The starting design is a 121-residue nanobody (VHH) directed at the MJ1316 RNA cyclic group end recognition domain-containing protein from Chloroflexota. All structures and binding effects described here are computed, not measured.

Target sequence, possibly one domain of the protein: MPKTVILHLTGEDPLLADIDQEPQPGDLFIKVTNMRKRDGKPVPYLAAGVQAVIFPWHRITFIELMPSEEERSQVIDFFRQ

Starting design: EVQLVESGGGVVQPGGSLRLSCAASGFKMKYFEMSWVRQAPGKGPEWVSYISRSGSITRYADSVKGRFTISRDNSKNTLYLQMNSLRPEDTALYYCAKPKEYDDPDDLDLSSQGTLVTVSS

Residues are numbered sequentially along each chain, not by an antibody scheme. The binder's Glu33 forms a salt bridge with Arg72 in a target helix, while its Ser52, Ser54 and Ser56 hydrogen-bond to target Glu69. From the third binding loop, Tyr102 lies against target Thr4, Leu16, Met66 and Arg72, and Asp103 pairs with target Arg38. The binder's Tyr31 and Phe32 rest along the target loop spanning Asn34 to Gly40, and its Tyr50 and Pro105 meet target Ile76.

## Trial 1: E33D

The E33D variant is predicted to be a greatly impaired binder. Glu33 both rests against and pairs with target Arg72, whereas the variant has no reliable placement. Aspartate keeps the charge but is one carbon shorter, which suggests that reach matters. The starting design remains the baseline.

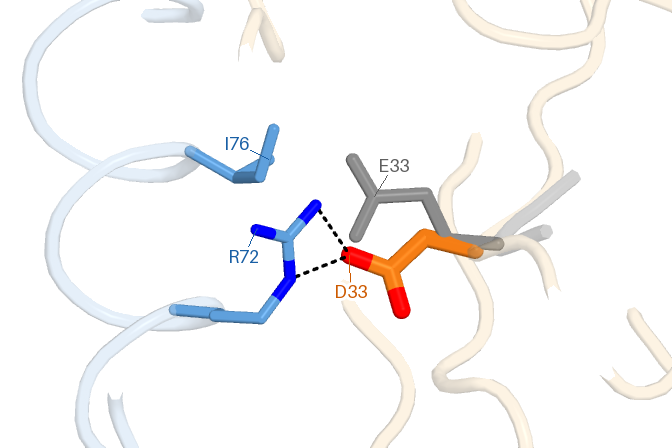
E33D beside target Arg72 and Ile76, with the old side chain in gray, the new one in orange and target residues in blue. Here and below, any dashes link polar atoms that lie close in one sampled model; a bond that most other predictions lack is treated as absent in the text.

## Trial 2: Y102K

Under Y102K, predicted affinity moves sharply downward. Tyr102 contacts target Thr4, Leu16, Met66 and Arg72, with backbone hydrogen bonds to Arg38 and Arg72. The variant cannot be placed with confidence, plausibly because lysine removes a broad ring and brings positive charge near two target arginines.

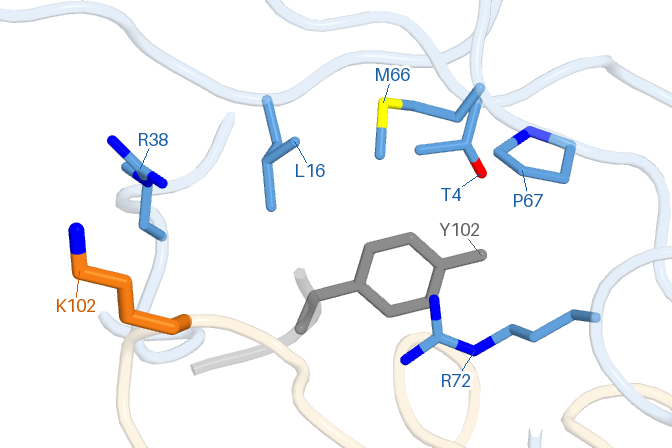
Y102K laid onto the baseline pose, with target Thr4, Leu16, Arg38, Met66 and Arg72.

## Trial 3: I57R

When I57R is introduced, modelled binding holds about steady. Ile57 lies along target Glu69, Glu70 and Ser73. Arginine adds a salt bridge to Glu70 but leaves Glu69, and the binder's Pro105 loses its backbone hydrogen bond to target Arg80. The gain and losses may cancel, and the edit is not kept.

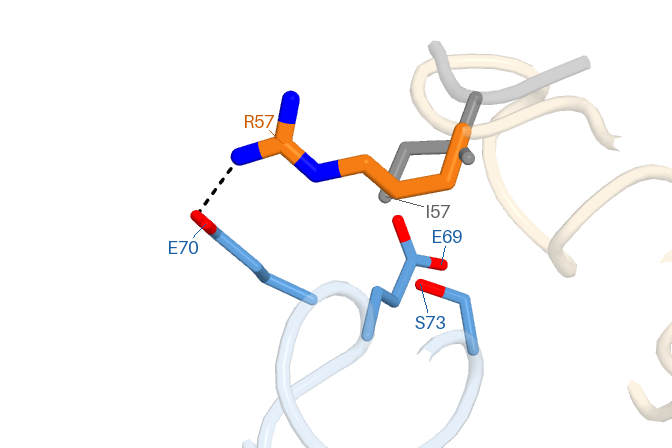
I57R with target Glu69, Glu70 and Ser73.

## Trial 4: D103N

For D103N, the prediction is a decline from the baseline. Asp103 forms a salt bridge with target Arg38, and with asparagine the binding geometry becomes uncertain. The two side chains are similar in size, so the missing charge is the likely cause.

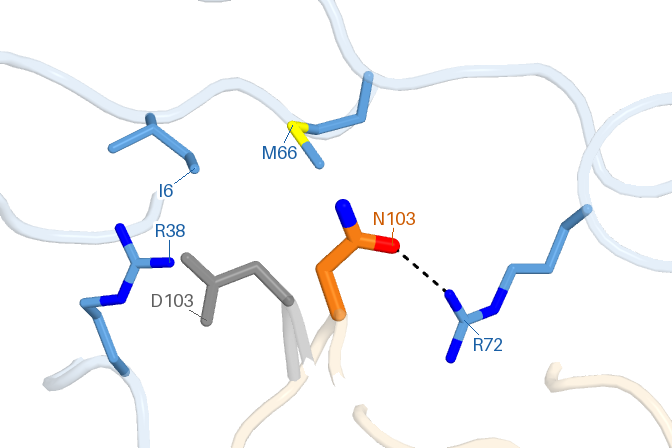
D103N with target Ile6, Arg38, Met66 and Arg72.

## Trial 5: D103F

D103F gives an impaired binder in the model, with no dependable pose. Phenylalanine cannot form the salt bridge to target Arg38, and its hydrophobic surface apparently does not compensate.

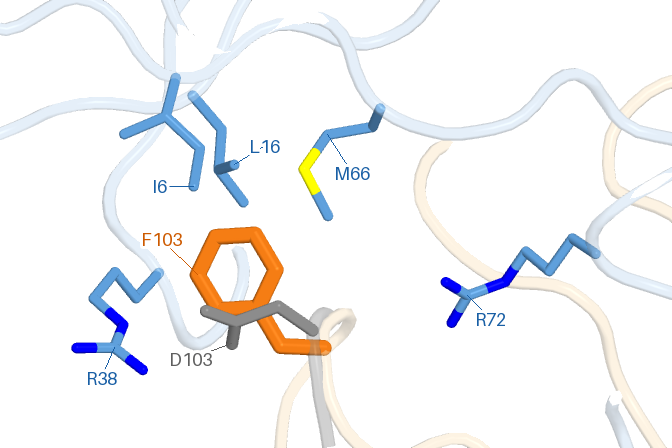
D103F with target Ile6, Leu16, Arg38, Met66 and Arg72.

## Trial 6: R53E

Under R53E, computed affinity hardly moves. Arg53 pairs with target Asp18 and hydrogen-bonds to Thr4 and Glu69, but sits near the like-charged Arg36. Glutamate instead pairs with target Arg72 and sits against the like-charged Glu69.

Elsewhere, the binder's Glu101 gains a salt bridge to target Arg38 and its Tyr50 reaches target Ser73, while its Glu33 fits less closely against Arg72. Either charge at position 53 meets both attraction and repulsion, which may explain the tie. Arg53 stays.

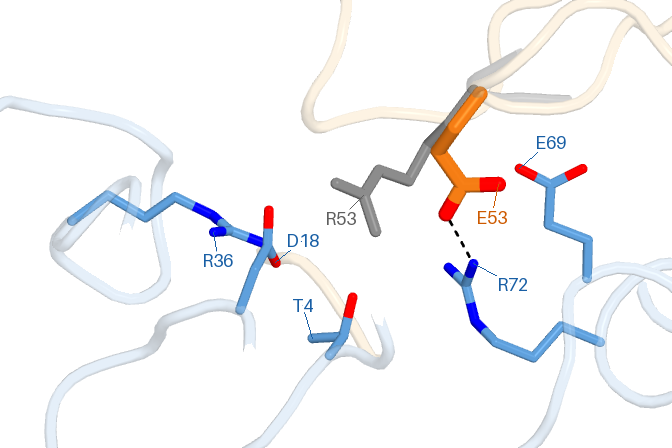
R53E with target Thr4, Asp18, Arg36, Glu69 and Arg72.

## Trial 7: E33W

When E33W enters the baseline, predicted binding declines and the complex has no well-defined arrangement. Tryptophan can stack against arginine in principle, but here it seems a poor substitute for the salt bridge to target Arg72.

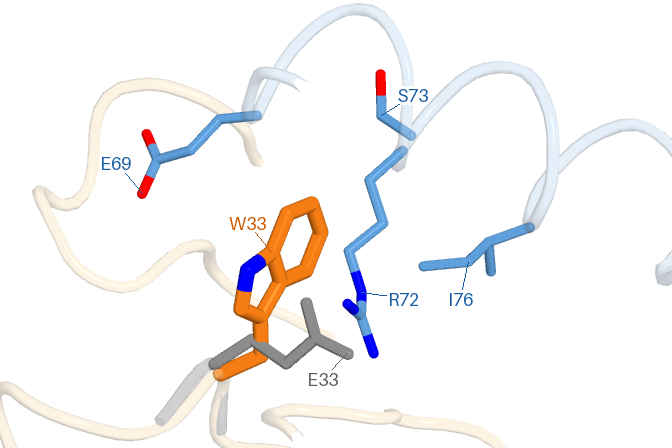
E33W with target Glu69, Arg72, Ser73 and Ile76.

## Trial 8: E33T

For E33T, expected affinity falls far below the baseline, and no trustworthy pose emerges. Threonine has neither the charge nor the length with which Glu33 engages target Arg72. Together with aspartate and tryptophan, it suggests that this position needs both.

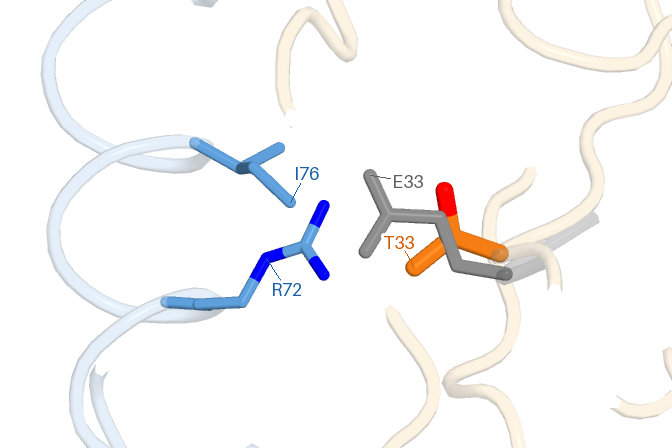
E33T with target Arg72 and Ile76.

## Trial 9: Y102M

The Y102M variant is a predicted weaker binder, and its position on the target is unresolved. Methionine is hydrophobic, but its flexible chain probably cannot cover target Thr4, Leu16, Met66 and Arg72 as the flat tyrosine ring does.

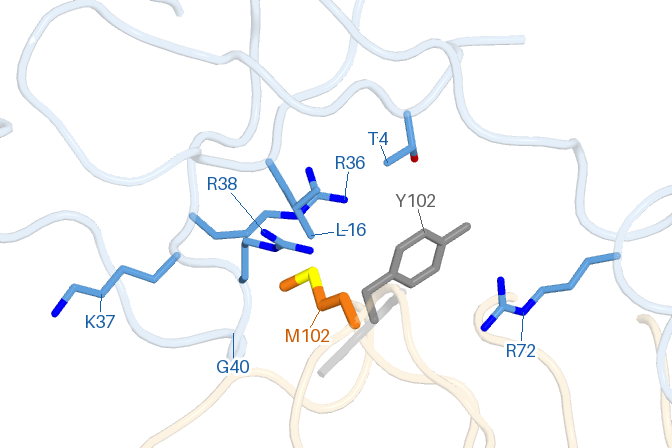
Y102M with target Thr4, Leu16, Arg36, Arg38 and Arg72.

## Trial 10: L108T

Under L108T, modelled affinity drops steeply, and the variant lacks a convincing pose. Leu108 only grazes target Arg80, so the contacts do not explain the loss. The leucine may instead support the shape of the binder's third binding loop.

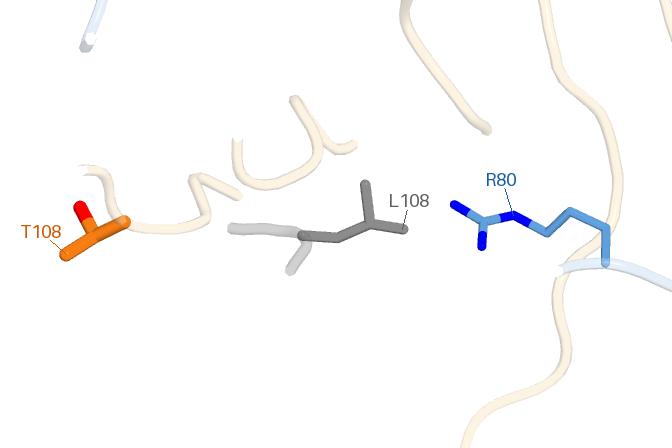
L108T laid onto the baseline pose, with target Arg80.

## Trial 11: P105A

With P105A introduced, predicted binding is about unchanged. Pro105 rests against target Arg72 and Ile76 and makes a backbone hydrogen bond to Arg80, whereas alanine just brushes Arg72. The binder's Val2 and Arg59 also lose contact with target Lys41 and Asp77 respectively, and its Tyr102 loses the backbone hydrogen bond to Arg72. These contacts appear to contribute little. The edit is not carried forward.

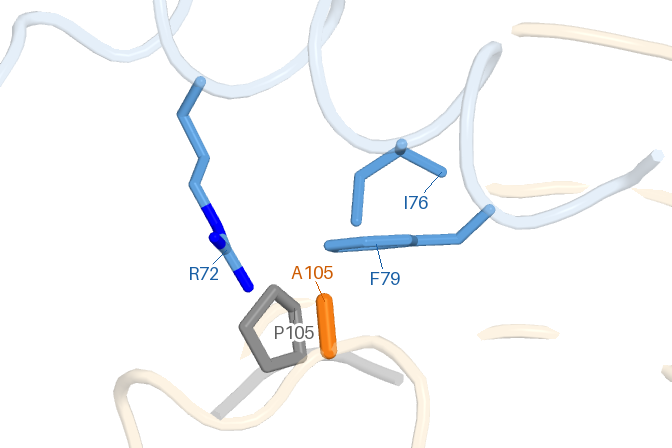
P105A with target Arg72, Ile76 and Phe79.

## Trial 12: Y50G

For Y50G, computed affinity declines from the baseline and the docking becomes uncertain. Glycine removes the ring that lies against target Ile76, probably leaving a gap and perhaps loosening the binder's own backbone.

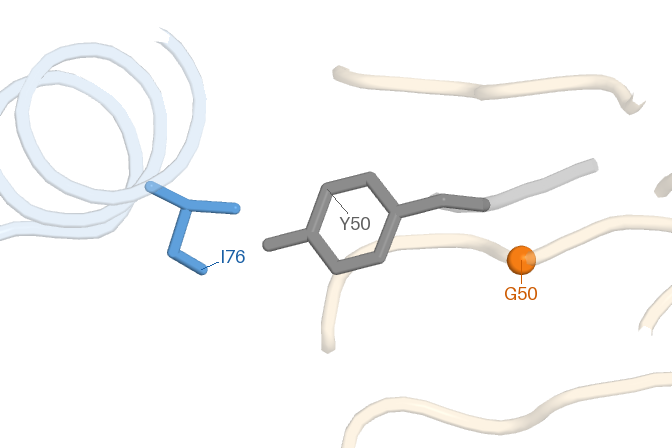
Y50G with target Ile76.

## Trial 13: Y102D

Y102D yields a binder predicted to be impaired, with no reliable placement. Negative charge might suit target Arg38 and Arg72, but the short, polar aspartate is unlikely to replace the ring's contact with target Leu16 and Met66.

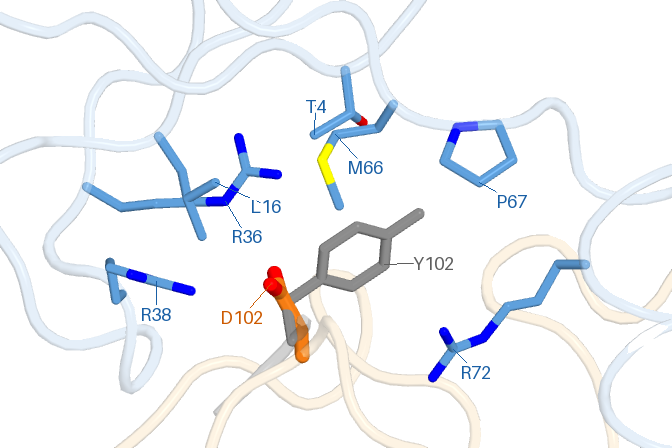
Y102D with target Thr4, Leu16, Arg38, Met66 and Arg72.

## Trial 14: Y31A

Under Y31A, expected affinity moves downward and the pose is in doubt. Tyr31 lies against target Asn34 and Arg36, and alanine's methyl group is presumably too small to cover that surface.

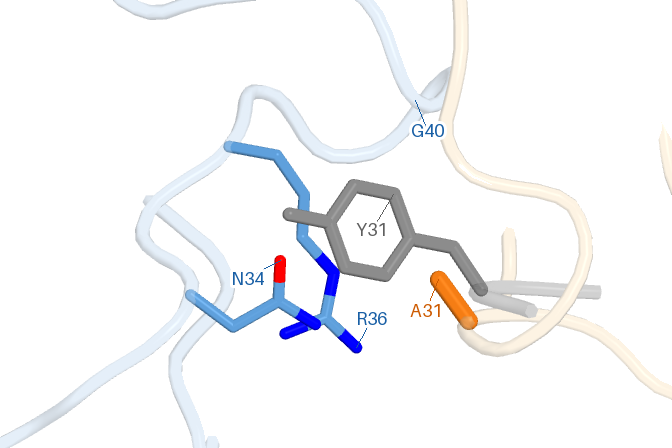
Y31A with target Asn34, Arg36 and Gly40.

## Trial 15: Y102R

When Y102R is introduced, modelled binding declines severely, leaving no credible pose. Both positive replacements for tyrosine fare especially badly. This is consistent with repulsion from target Arg38 and Arg72 adding to the cost of losing the ring. The baseline is still the starting design.

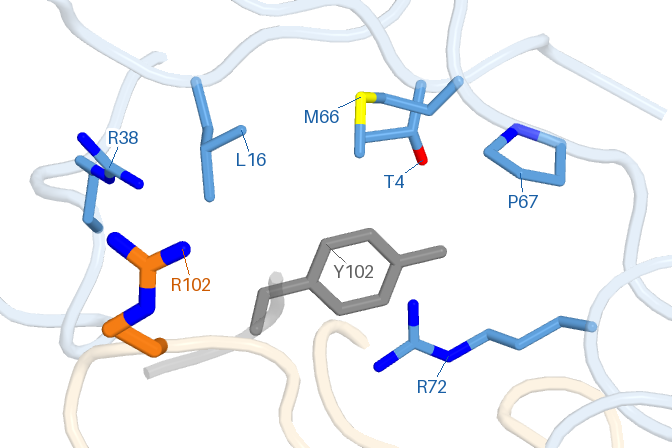
Y102R laid onto the baseline pose, with target Thr4, Leu16, Arg38, Met66 and Arg72.

## Trial 16: Y31W

For Y31W, predicted affinity improves over the baseline. Tryptophan keeps tyrosine's contacts with target Asn34 and Arg36 and extends to Gly40, while the binder's Lys98 gains a hydrogen bond to the backbone of target Asp39. The binder's Arg59 loses its close fit to target Asp77, and its Pro105 loses the backbone hydrogen bond to target Arg80.

Fuller coverage of the target loop seems to outweigh these losses, in keeping with the decline for alanine. The Y31W variant becomes the baseline.

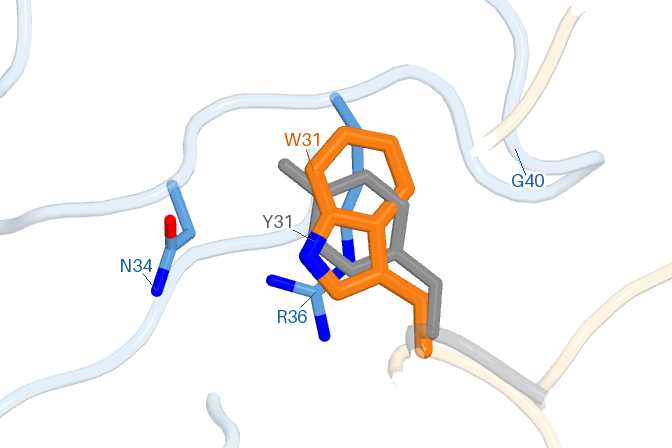
Y31W with target Asn34, Arg36 and Gly40.

## Trial 17: D106G

The D106G variant is modelled as a roughly equivalent binder. In this baseline Asp106 has no consistent target contact, so there is probably little to lose. Glycine skims target Ile76, and the binder's Arg59 gains a hydrogen bond to target Ser73. Asp106 is retained.

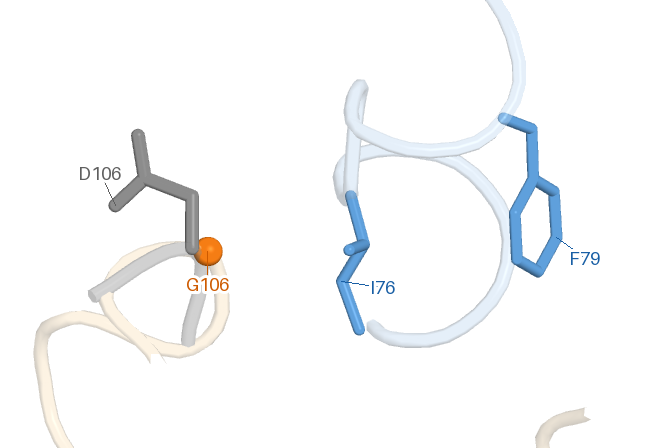
D106G with target Ile76 and Phe79.

## Trial 18: D103F

Under D103F, now made alongside Trp31, computed affinity moves far downward. Here Asp103 touches target Ile6 as well as pairing with Arg38, and the variant again cannot be placed reliably. A decline in both backgrounds supports a need for the salt bridge.

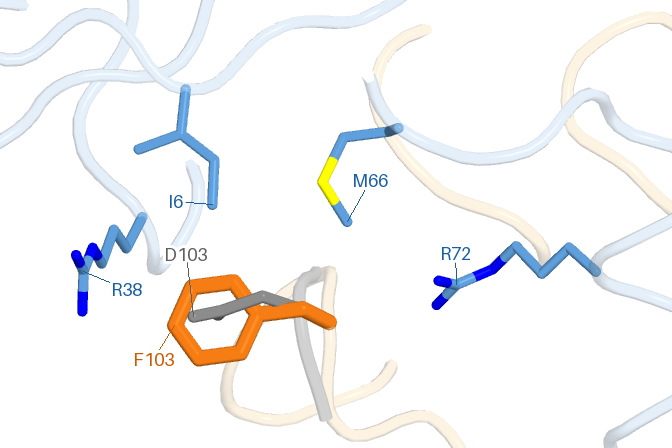
D103F with target Ile6, Arg38, Met66 and Arg72.

## Trial 19: F32E

When F32E is introduced into the baseline, predicted binding improves greatly. Phe32 rests against target Asp39 and Gly40, which glutamate touches only lightly. The binder's Trp31 now reaches target Pro42, while its Glu101 and Asp103 lose their close contacts with target Arg38 and Ile6 respectively.

These contacts do not readily explain so large a gain. Removing the ring may let Trp31 settle along the loop, and negative charge may suit the loop's basic residues, although Glu32 forms no salt bridge with them. The edit is kept.

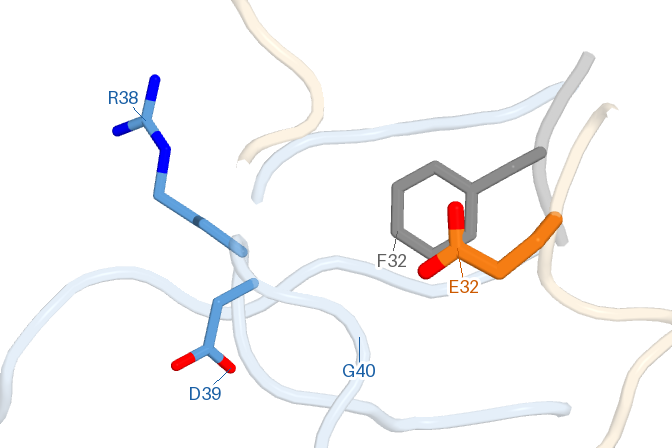
F32E with target Arg38, Asp39 and Gly40.

## The resulting design and the target's preferences

The best design overall is Y31W+F32E, which has a confidently modelled interface and is predicted to bind far better than the start.

Final sequence: EVQLVESGGGVVQPGGSLRLSCAASGFKMKWEEMSWVRQAPGKGPEWVSYISRSGSITRYADSVKGRFTISRDNSKNTLYLQMNSLRPEDTALYYCAKPKEYDDPDDLDLSSQGTLVTVSS

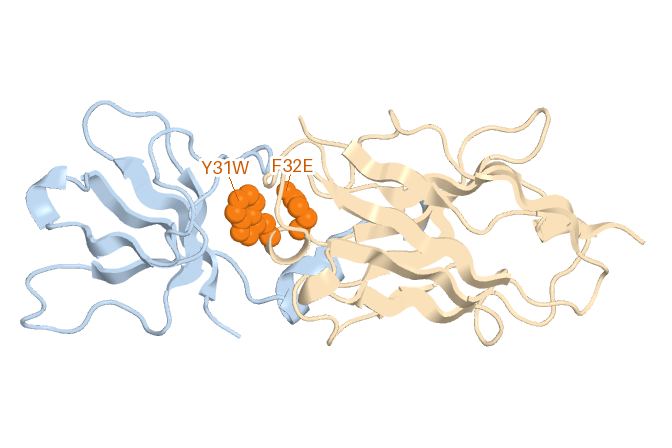
The whole final complex, with the target in pale blue, the binder in pale orange and the side chains of Y31W+F32E as orange spheres.

The predictions favor a binder that meets the target's arginines with acidic side chains: a full-length glutamate at position 33 for Arg72 and an aspartate at 103 for Arg38. They also favor broad aromatic contact, with the binder's Tyr102 over target Thr4, Leu16 and Met66, its Tyr50 against target Ile76, and its Trp31 along the target loop from Asn34 to Pro42. Beside that tryptophan, glutamate is preferred to phenylalanine at 32. The binder's serines around target Glu69 keep their hydrogen bonds in the final model, though no trial tests them.

Binder positions 53, 57, 105 and 106 each tolerate the one substitution tried, and a new salt bridge does not by itself ensure a predicted gain. The changes to avoid are shortening or neutralizing Glu33, neutralizing Asp103, stripping the rings from 31 or 50, and replacing Tyr102, above all with a positive residue. The predictions also favor keeping Leu108, despite how little of the target it touches.